Side-chain swaps in a minibinder against a VOC family protein from Acidobacteriota

Target sequence: MLEQTATATAPEQTQSHESIPHGTICWAELASKDVEAAKKFYTELLGWKLTGSQAAGMNYTEIVVGDKHIGGMYQITEECGGGEMPSHWMSYVAVDDVDASARRTEELGGTVRVPPMDIPNVGRFCVINDPTGAAISLVKLSGA

Starting binder sequence: QDLLERAMKFAKKILKEAKKEVKELEKKGDGEDSKKSLRAIFLLVTGVMGEVYETYYFYKEKNQ

The predicted pose of the binder on its target:
């Protein structure tokens, strides 16, 4: 017997400051050597909708699927990586305590590449390598 | 060495601009455009800082 209980109304827009659970992959970000070429590629391949904005004097593009902002893209500049940095994706994982996670990273054999840092009133982050050399960002947003 | 210094200066400049931009957005209040802008600032700074530090460690290890 199929009841209408399977269509439960999820509270999608309630409690805007509700925290993301520790361990959640919450954003994917492309750093590209040619972000305009990447935009064309992914739009044609996946149908992504792209919205642009400015951040700290640089262009930033957000990826939208449905009405969800799922990730972003930006252009690697000569100042970052000196032209040697390959295009790459970075995953972001929400954590409860960035400093504790950074300390734990080293205990577990990883490396903290960017030490925990604040952007006041926005959030705290670090960037780590796991023991195999894969990079990932750990973040805690304030008042998200 | 000179490339590493420029990269670190760039990262500091970006962080300073981000902090300034956050203060301006705080004066405007909590609109959706402000939240989108704060998100973009945070994610861009995080990405740039990661790239700068990877460059630093690459050259440090090469020189040892």
């Amino acid at each position: 017997m199929l009841e209408q209980t399977a269509t439960a109304t999820a509270p999608e827009q309630t409690q805007s400051h509700e925290s993301i659970p520790h361990g959640t992959i919450c954003w994917a970000e492309l750093a590209s050597k040619d972000v305009e070429a990447a935009k064309k590629f992914y739009t044609e391949l996946l149908g992504w909708k792209l919205t642009g904005s400015q951040a700290a004097g640089m262009n930033y593009t957000e990826i939208v699927v449905g009405d969800k902002h799922i990730g972003g893209m930006y252009q690697i500049t000569e100042e970052c990586g000196g032209g040697e940095m390959p295009s790459h994706w970075m995953s972001y994982v929400a954590v409860d305590d960035v400093d504790a996670s950074a300390r734990r990273t080293e205990e577990l054999g990883g490396t903290v590449r960017v030490p925990p840092m604040d952007i006041p009133n926005v959030g705290r982050f670090c960037v780590i390598n796991d023991p195999t050399g894969a990079a990932i960002s750990l973040v805690k947003l304030s008042g998200a | 060495q000179d490339l590493l210094e420029r990269a670190m200066k760039f990262a500091k400049k970006i962080l300073k601009e981000a902090k300034k931009e956050v203060k301006e957005l705080e004066k405007k209040g909590d609109g959706e455009d402000s939240k989108k802008s704060l998100r973009a600032i945070f994610l861009l700074v995080t990405g740039v800082m990661g790239e700068v530090y990877e460059t630093y460690y690459f050259y440090k290890e090469k020189n040892q």

The site consisted of target strands bearing W27, Y60, Y74, Y92 and F125, bordered by loops around A56, C80 and P120. The 64-residue binder laid helix 2 across the strands, while helix 1 reached mainly toward the loops. All structures and binding effects here were computed rather than measured, and may be mistaken. Each round made swaps in the binder and compared the result with the baseline, the best design up to then.

1. The E17K, E51I variant was predicted to have higher affinity and became the baseline. In helix 1, K17 lay against target A56, as the glutamate had. In helix 2, I51 gave up a hydrogen bond to target Y74 but kept contact with Y74, I76 and C80 and added M85 and H88. Removing a charge from this largely nonpolar pocket may have helped, although neither swap was tested alone.

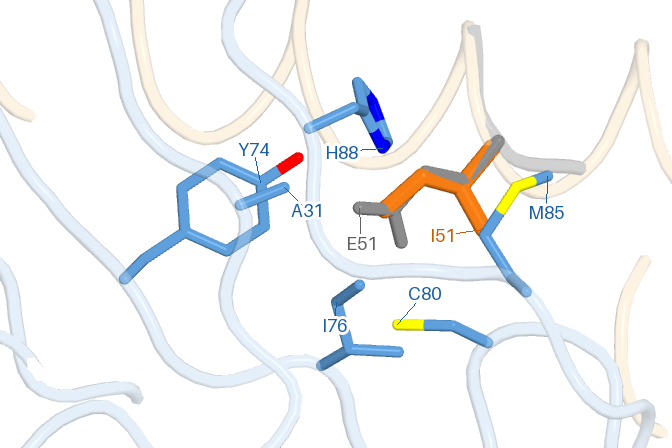
E51I beside target Y74, I76, C80, M85 and H88, with the old side chain gray, the new one orange and target residues blue. The close-ups each come from a single predicted structure, whose polar contacts are dashed; the text counts only contacts that most of the models share.

2. With R6V and L38E, predicted association was strongly disfavored relative to the baseline. No reliable bound structure emerged. Binder R6 had only grazed target E79, whereas L38 had rested on target V122, so a carboxylate facing that valine was the more plausible cause.

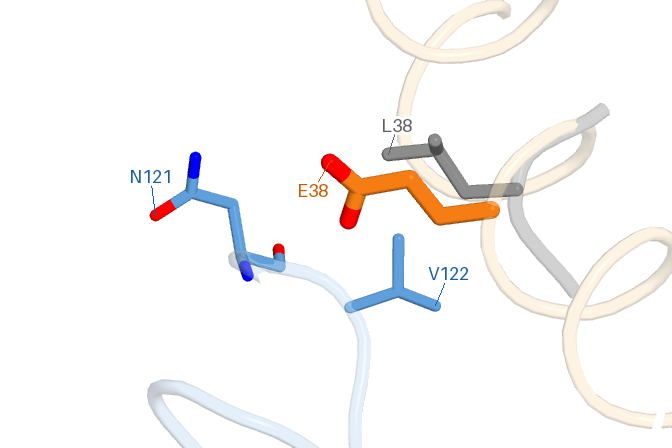
L38E, laid onto the earlier design's pose, near target N121 and V122.

3. F42Y with G50M likely disfavored complex formation, and by a wide margin. The model could not place this variant with confidence. Binder F42 had filled a pocket formed by target I119, V122, G123, R124, F125, V139 and L141, which may have had no room for a hydroxyl. Methionine could also have crowded target V114 and V127, which binder G50 had lightly touched.

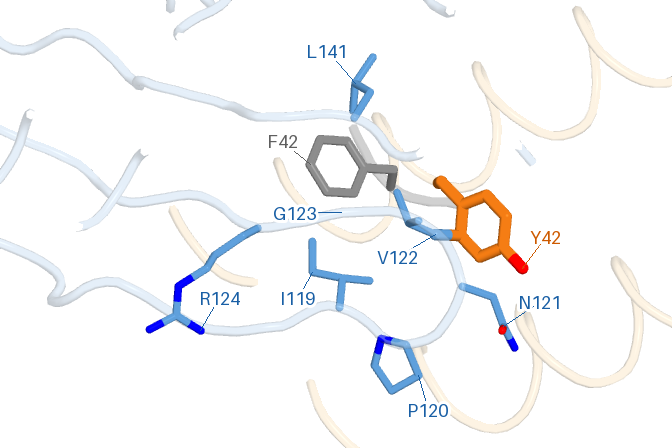
F42Y among target I119, V122, G123, R124 and L141.

4. Our model estimated that I51T boosted binding, and the swap was kept. Threonine restored the hydrogen bond to target Y74 while staying against I76, M85 and H88. Nearby, binder V48 gained contact with target Y74, and binder E54 traded its salt bridge with target R113 for a hydrogen bond to N129. Position 51 thus seemed to suit a small, uncharged side chain able to both pack and hydrogen-bond.

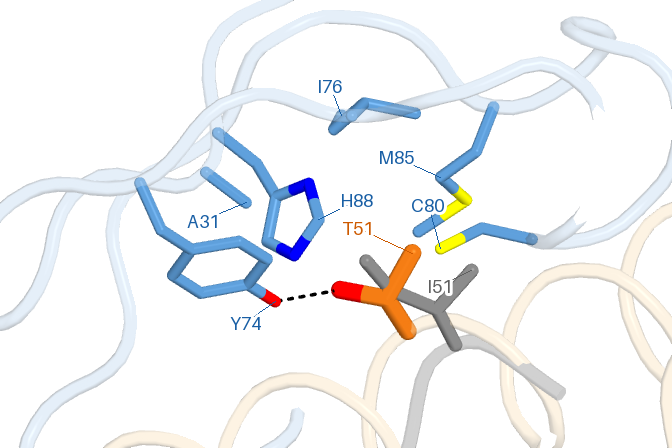
I51T beside target Y74, I76, C80, M85 and H88.

5. For K17V, L38V and G47I together, the predicted verdict was a large loss. The bound arrangement became uncertain. The backbone of binder G47 had hydrogen-bonded to target Y74 and Y92, a close approach that a branched side chain would probably obstruct. The two valines might also have shortened the binder's reach to target A56 and V122.

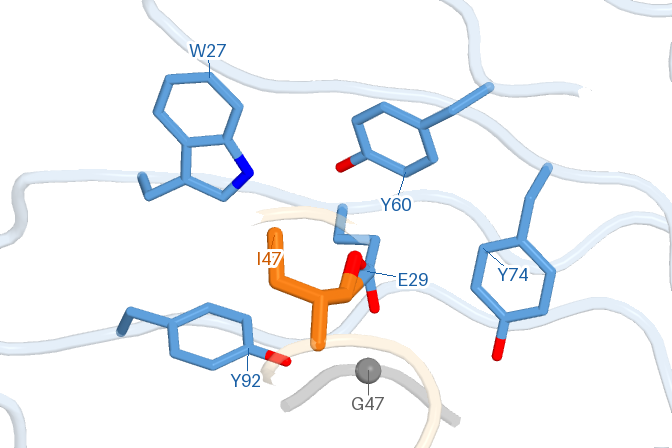
G47I beside target W27, E29, Y60, Y74 and Y92.

6. The F10E, L15I, T55N variant was predicted to have much lower affinity. It yielded no dependable complex. Binder F10 had lain against target E79 and C80, so glutamate there would replace an aromatic contact with possible charge repulsion. Binder L15 and T55 had touched the target only faintly, though their swaps could not be cleared of a share in the loss.

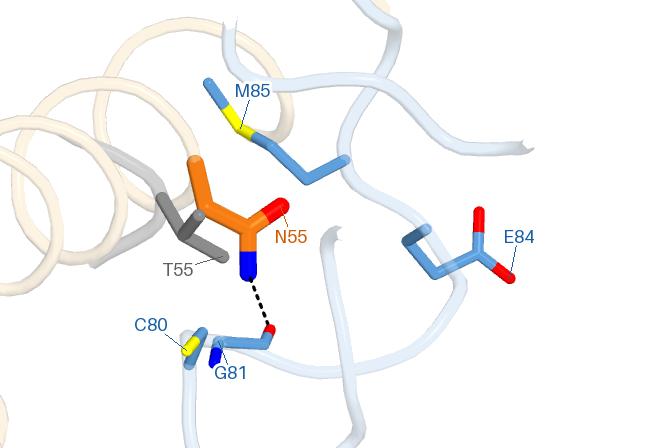
T55N near target C80, G81, E84 and M85.

7. For the binder carrying K17D, F42M and T51Y, computed association fell far below the baseline. No trustworthy placement was found. Methionine may have filled the pocket around target F125 less well than a flat ring, and tyrosine may have been too bulky for the space between target Y74, M85 and H88. Aspartate also reversed the charge beside target A56.

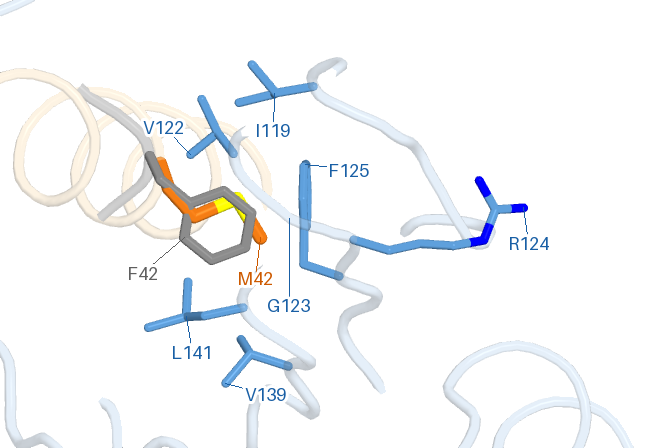
F42M among target I119, V122, R124, F125, V139 and L141.

8. G31S with M49L was predicted to disfavor complex formation. Binder position 31, in a loop, had no stable contact with the target before or after. Binder M49 had spanned target V114, M117 and F125, but leucine retained only F125. Binder K19 and V45 also lost contact with target P120 and F125, respectively. Leucine's shorter reach may have mattered, but an effect of serine on the loop was equally possible.

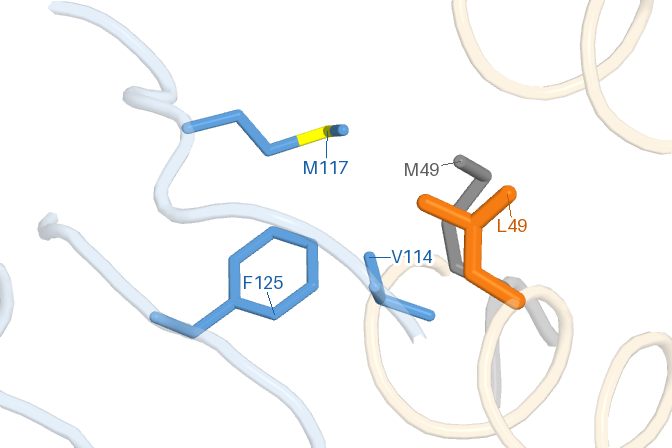
M49L beside target V114, M117 and F125.

9. Our model estimated that E26L with F42Q greatly diminished binding. It settled on no convincing complex. Leucine could not make the hydrogen bond from binder position 26 to target N121, and glutamine brought a polar amide to the mostly hydrophobic pocket of binder F42. Every replacement of F42 had now accompanied a large loss, though always alongside other swaps.

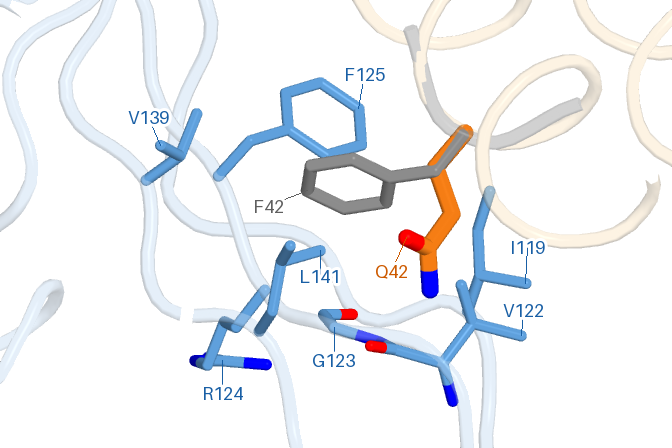
F42Q, laid onto the earlier design's pose, among target I119, V122, F125, V139 and L141.

10. For L43E with V48I, the computed verdict was a heavy loss. The binder's position on the target was left unresolved. Binder L43 had nestled among target W27, Y60 and Y92, where burying a charge near target E29 and E62 would probably be costly. V48I, facing target M58 and Y74, was chemically the milder swap.

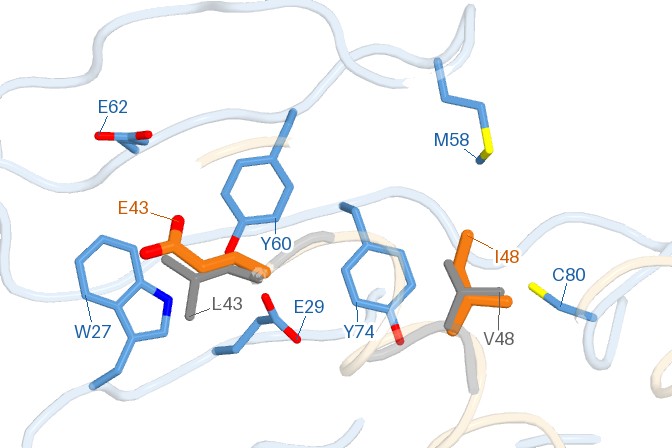
L43E and V48I near target W27, E29, M58, Y60, E62 and Y74.

11. The I14F, T46V variant was predicted to enhance affinity and became the baseline. Binder I14 had been only brushing target A56 and M58, whereas phenylalanine packed against both. V46 kept threonine's contacts with target Y92 and F125, with a methyl replacing the hydroxyl, and binder K19 gained contact with target I119. Either swap could have helped by improving nonpolar packing.

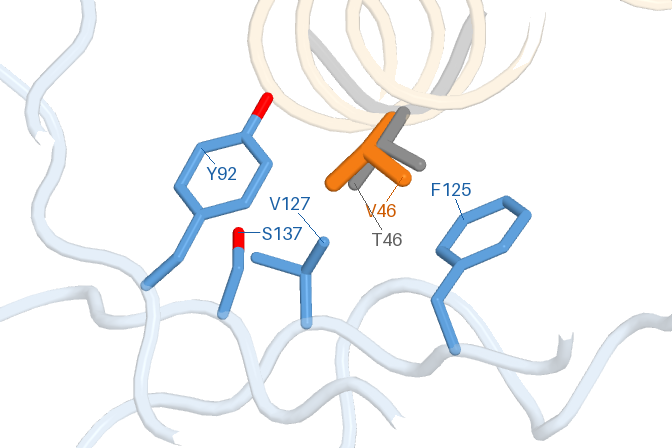
T46V beside target Y92, F125, V127 and S137.

12. With E54N, predicted association was on par with the baseline, and the swap was not adopted. Asparagine kept the hydrogen bond to target N129 and lost contact with A135, while small gains and losses occurred elsewhere. The negative charge at binder position 54 therefore appeared dispensable.

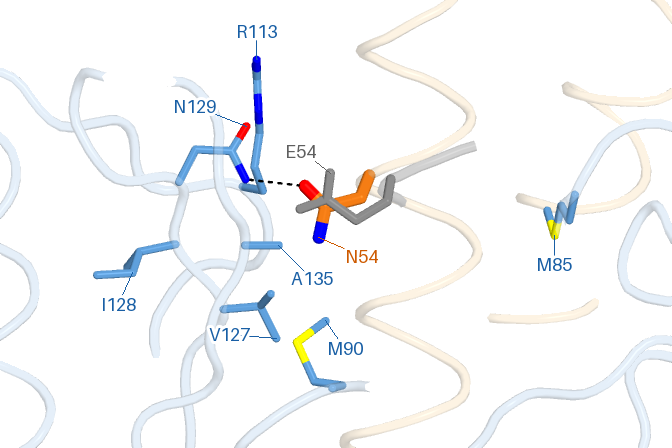
E54N near target R113, V127, N129 and A135.

13. E26S with L44M likely disfavored complex formation. Binder S26 lost both the hydrogen bond and the packing that glutamate had made with target N121. M44 touched the same target residues as leucine: A55, M58, Y60 and Y74. The lost link to N121 was the visible difference, although methionine's greater flexibility might also have carried a cost.

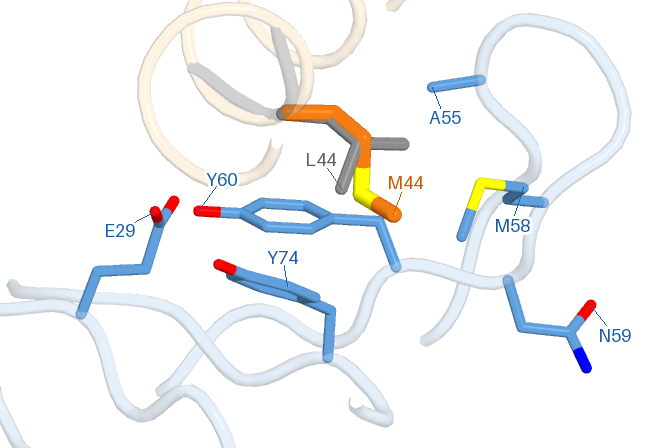
L44M beside target A55, M58, Y60 and Y74.

14. Our model estimated that L3Y, L15Y and E54N together boosted binding, and all three were carried forward. Binder Y3 kept contact with target E84 and added G81. Where L15 had made only glancing contact, Y15 lay against target M117 and hydrogen-bonded to the backbone of D118. N54 retained the bond to target N129. Because E54N alone had been neutral, the gain probably came from one or both helix 1 tyrosines.

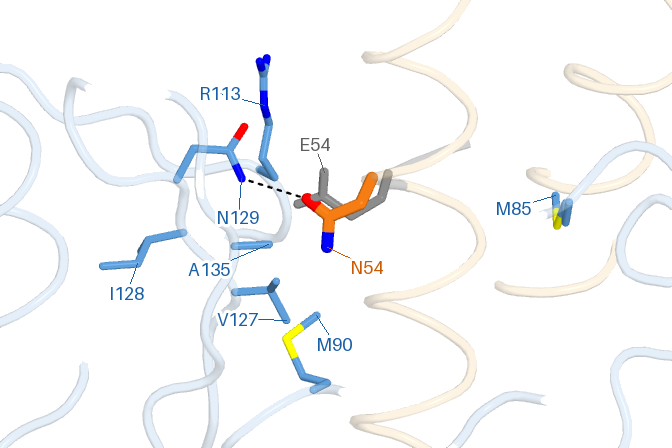
E54N near target M85, R113, N129 and A135.

15. For A7L, L38M and F58Y, the predicted verdict was a gain, giving a new baseline. Binder L7 still only skimmed the target loop at E79 to G81, M38 rested on target V122 as leucine had, and Y58 made no lasting contact. Elsewhere, binder Y15, V52 and Y59 gained contacts with target I119, C80 and E84, respectively, while N54 lost its bond to target N129. The swapped residues' own contacts did not explain the improvement.

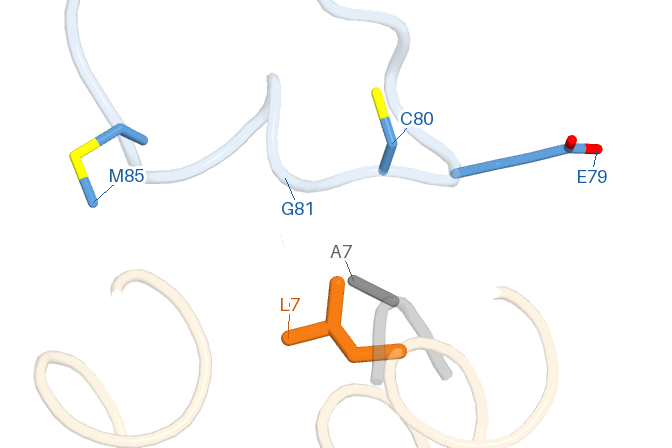
A7L near target E79, C80, G81 and M85.

16. The M49L, V52T variant was predicted to be affinity-neutral and was not kept. Binder L49 touched target M117 but not V114 or F125, and T52 lay against target C80 as valine had. Binder A40 lost contact with target Y60. Leucine's narrower contact was tolerated here, so the loss in round 8 may have depended on G31S or on the earlier baseline.

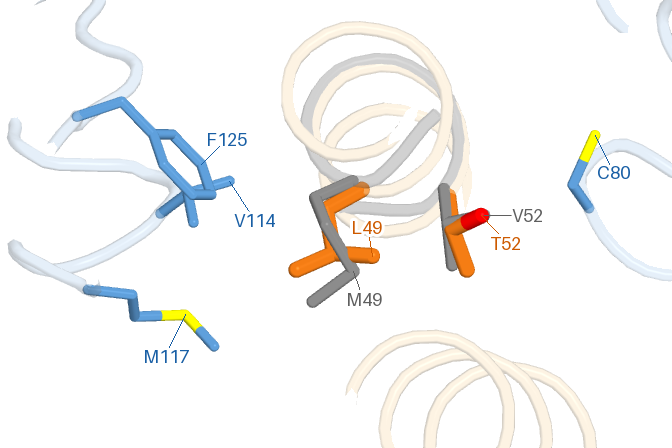
M49L and V52T beside target C80, V114, M117 and F125.

17. With L4M, M49L and V52T, computed association matched the baseline, which stayed in place. Binder position 4 remained out of steady contact, and L49 again held only target M117. T52 now hydrogen-bonded to the backbone of target C80, while binder A40 and L44 lost contact with target Y60 and M58, respectively. The added bond brought no evident net benefit.

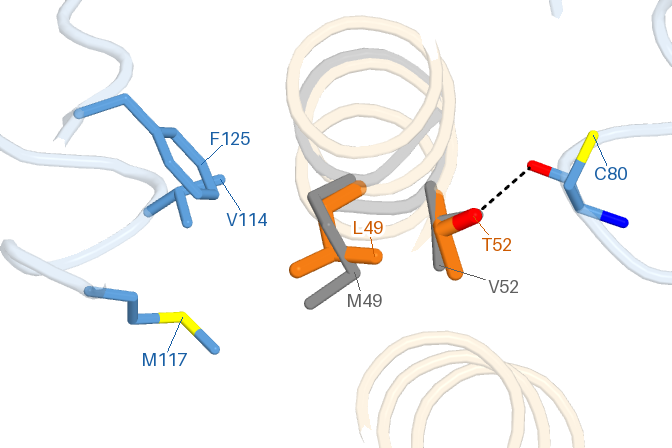
M49L and V52T near target C80, V114, M117 and F125.

18. M49L with N54Q likely left complex formation unaffected, and neither swap was retained. The longer glutamine regained the hydrogen bond to target N129 that binder N54 had lost. L49 once more kept only target M117, and binder A40 left target Y60. These effects may have offset each other, or each may have been small.

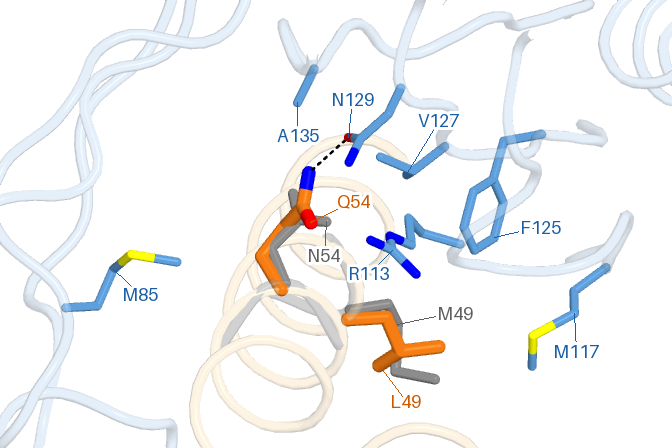
N54Q and M49L near target R113, M117, F125 and N129.

19. Our model estimated that F10R with L44T sharply diminished binding. Binder F10 had packed against target E79 and C80, whereas arginine only grazed E78 and E79, despite their opposite charge. T44 kept target M58 but lost A55, Y60 and Y74. New contacts at the margins apparently could not make up for the missing hydrophobic bulk at these two positions.

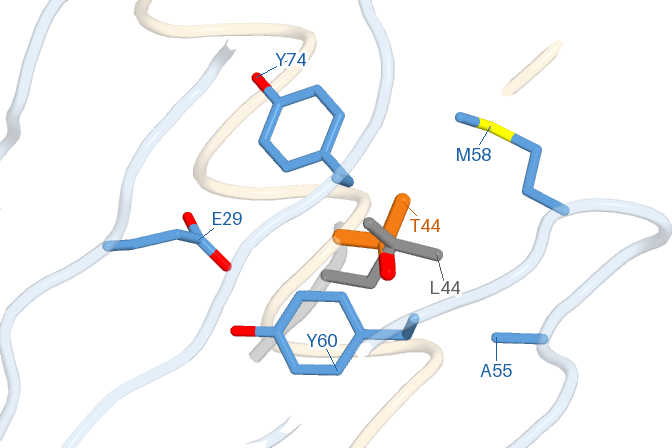
L44T beside target A55, M58, Y60 and Y74.

The best design overall came from round 15. It carried L3Y, A7L, I14F, L15Y, E17K, L38M, T46V, E51T, E54N and F58Y, and was predicted to bind far better than the start, with a confidently modelled interface.

Final binder sequence: QDYLERLMKFAKKFYKKAKKEVKELEKKGDGEDSKKSMRAIFLLVVGVMGTVYNTYYYYKEKNQ

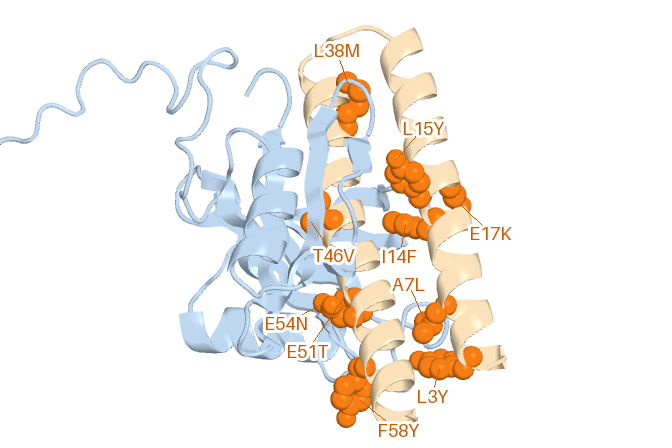
The whole final complex, with the target pale blue, the binder pale orange and side chains that differ from the start as orange spheres.

The predictions favored a hydrophobic face on binder helix 2: F42 in the pocket around target I119, F125 and L141, L43 against target W27, Y60 and Y92, L44 against target M58, Y60 and Y74, and V46 against target Y92 and F125. Glycine at binder position 47 appeared to let the backbone reach target Y74 and Y92. The best-isolated preference was at position 51, where a small hydrogen-bonding threonine beside target Y74 outperformed isoleucine. Leucine or methionine suited position 38, while positions 49, 52 and 54 tolerated conservative swaps on the later baselines.

On binder helix 1, the predictions favored aromatic residues at positions 10, 14 and 15, facing target C80, M58 and M117, respectively, and possibly at position 3, along with a glutamate at 26 that could reach target N121. They argued against charge at binder positions 10, 38 and 43, replacement of F42, a small polar residue at 44, and bulk at 47 or 51. These cautions were inferred from combined swaps, so the part played by each remained uncertain.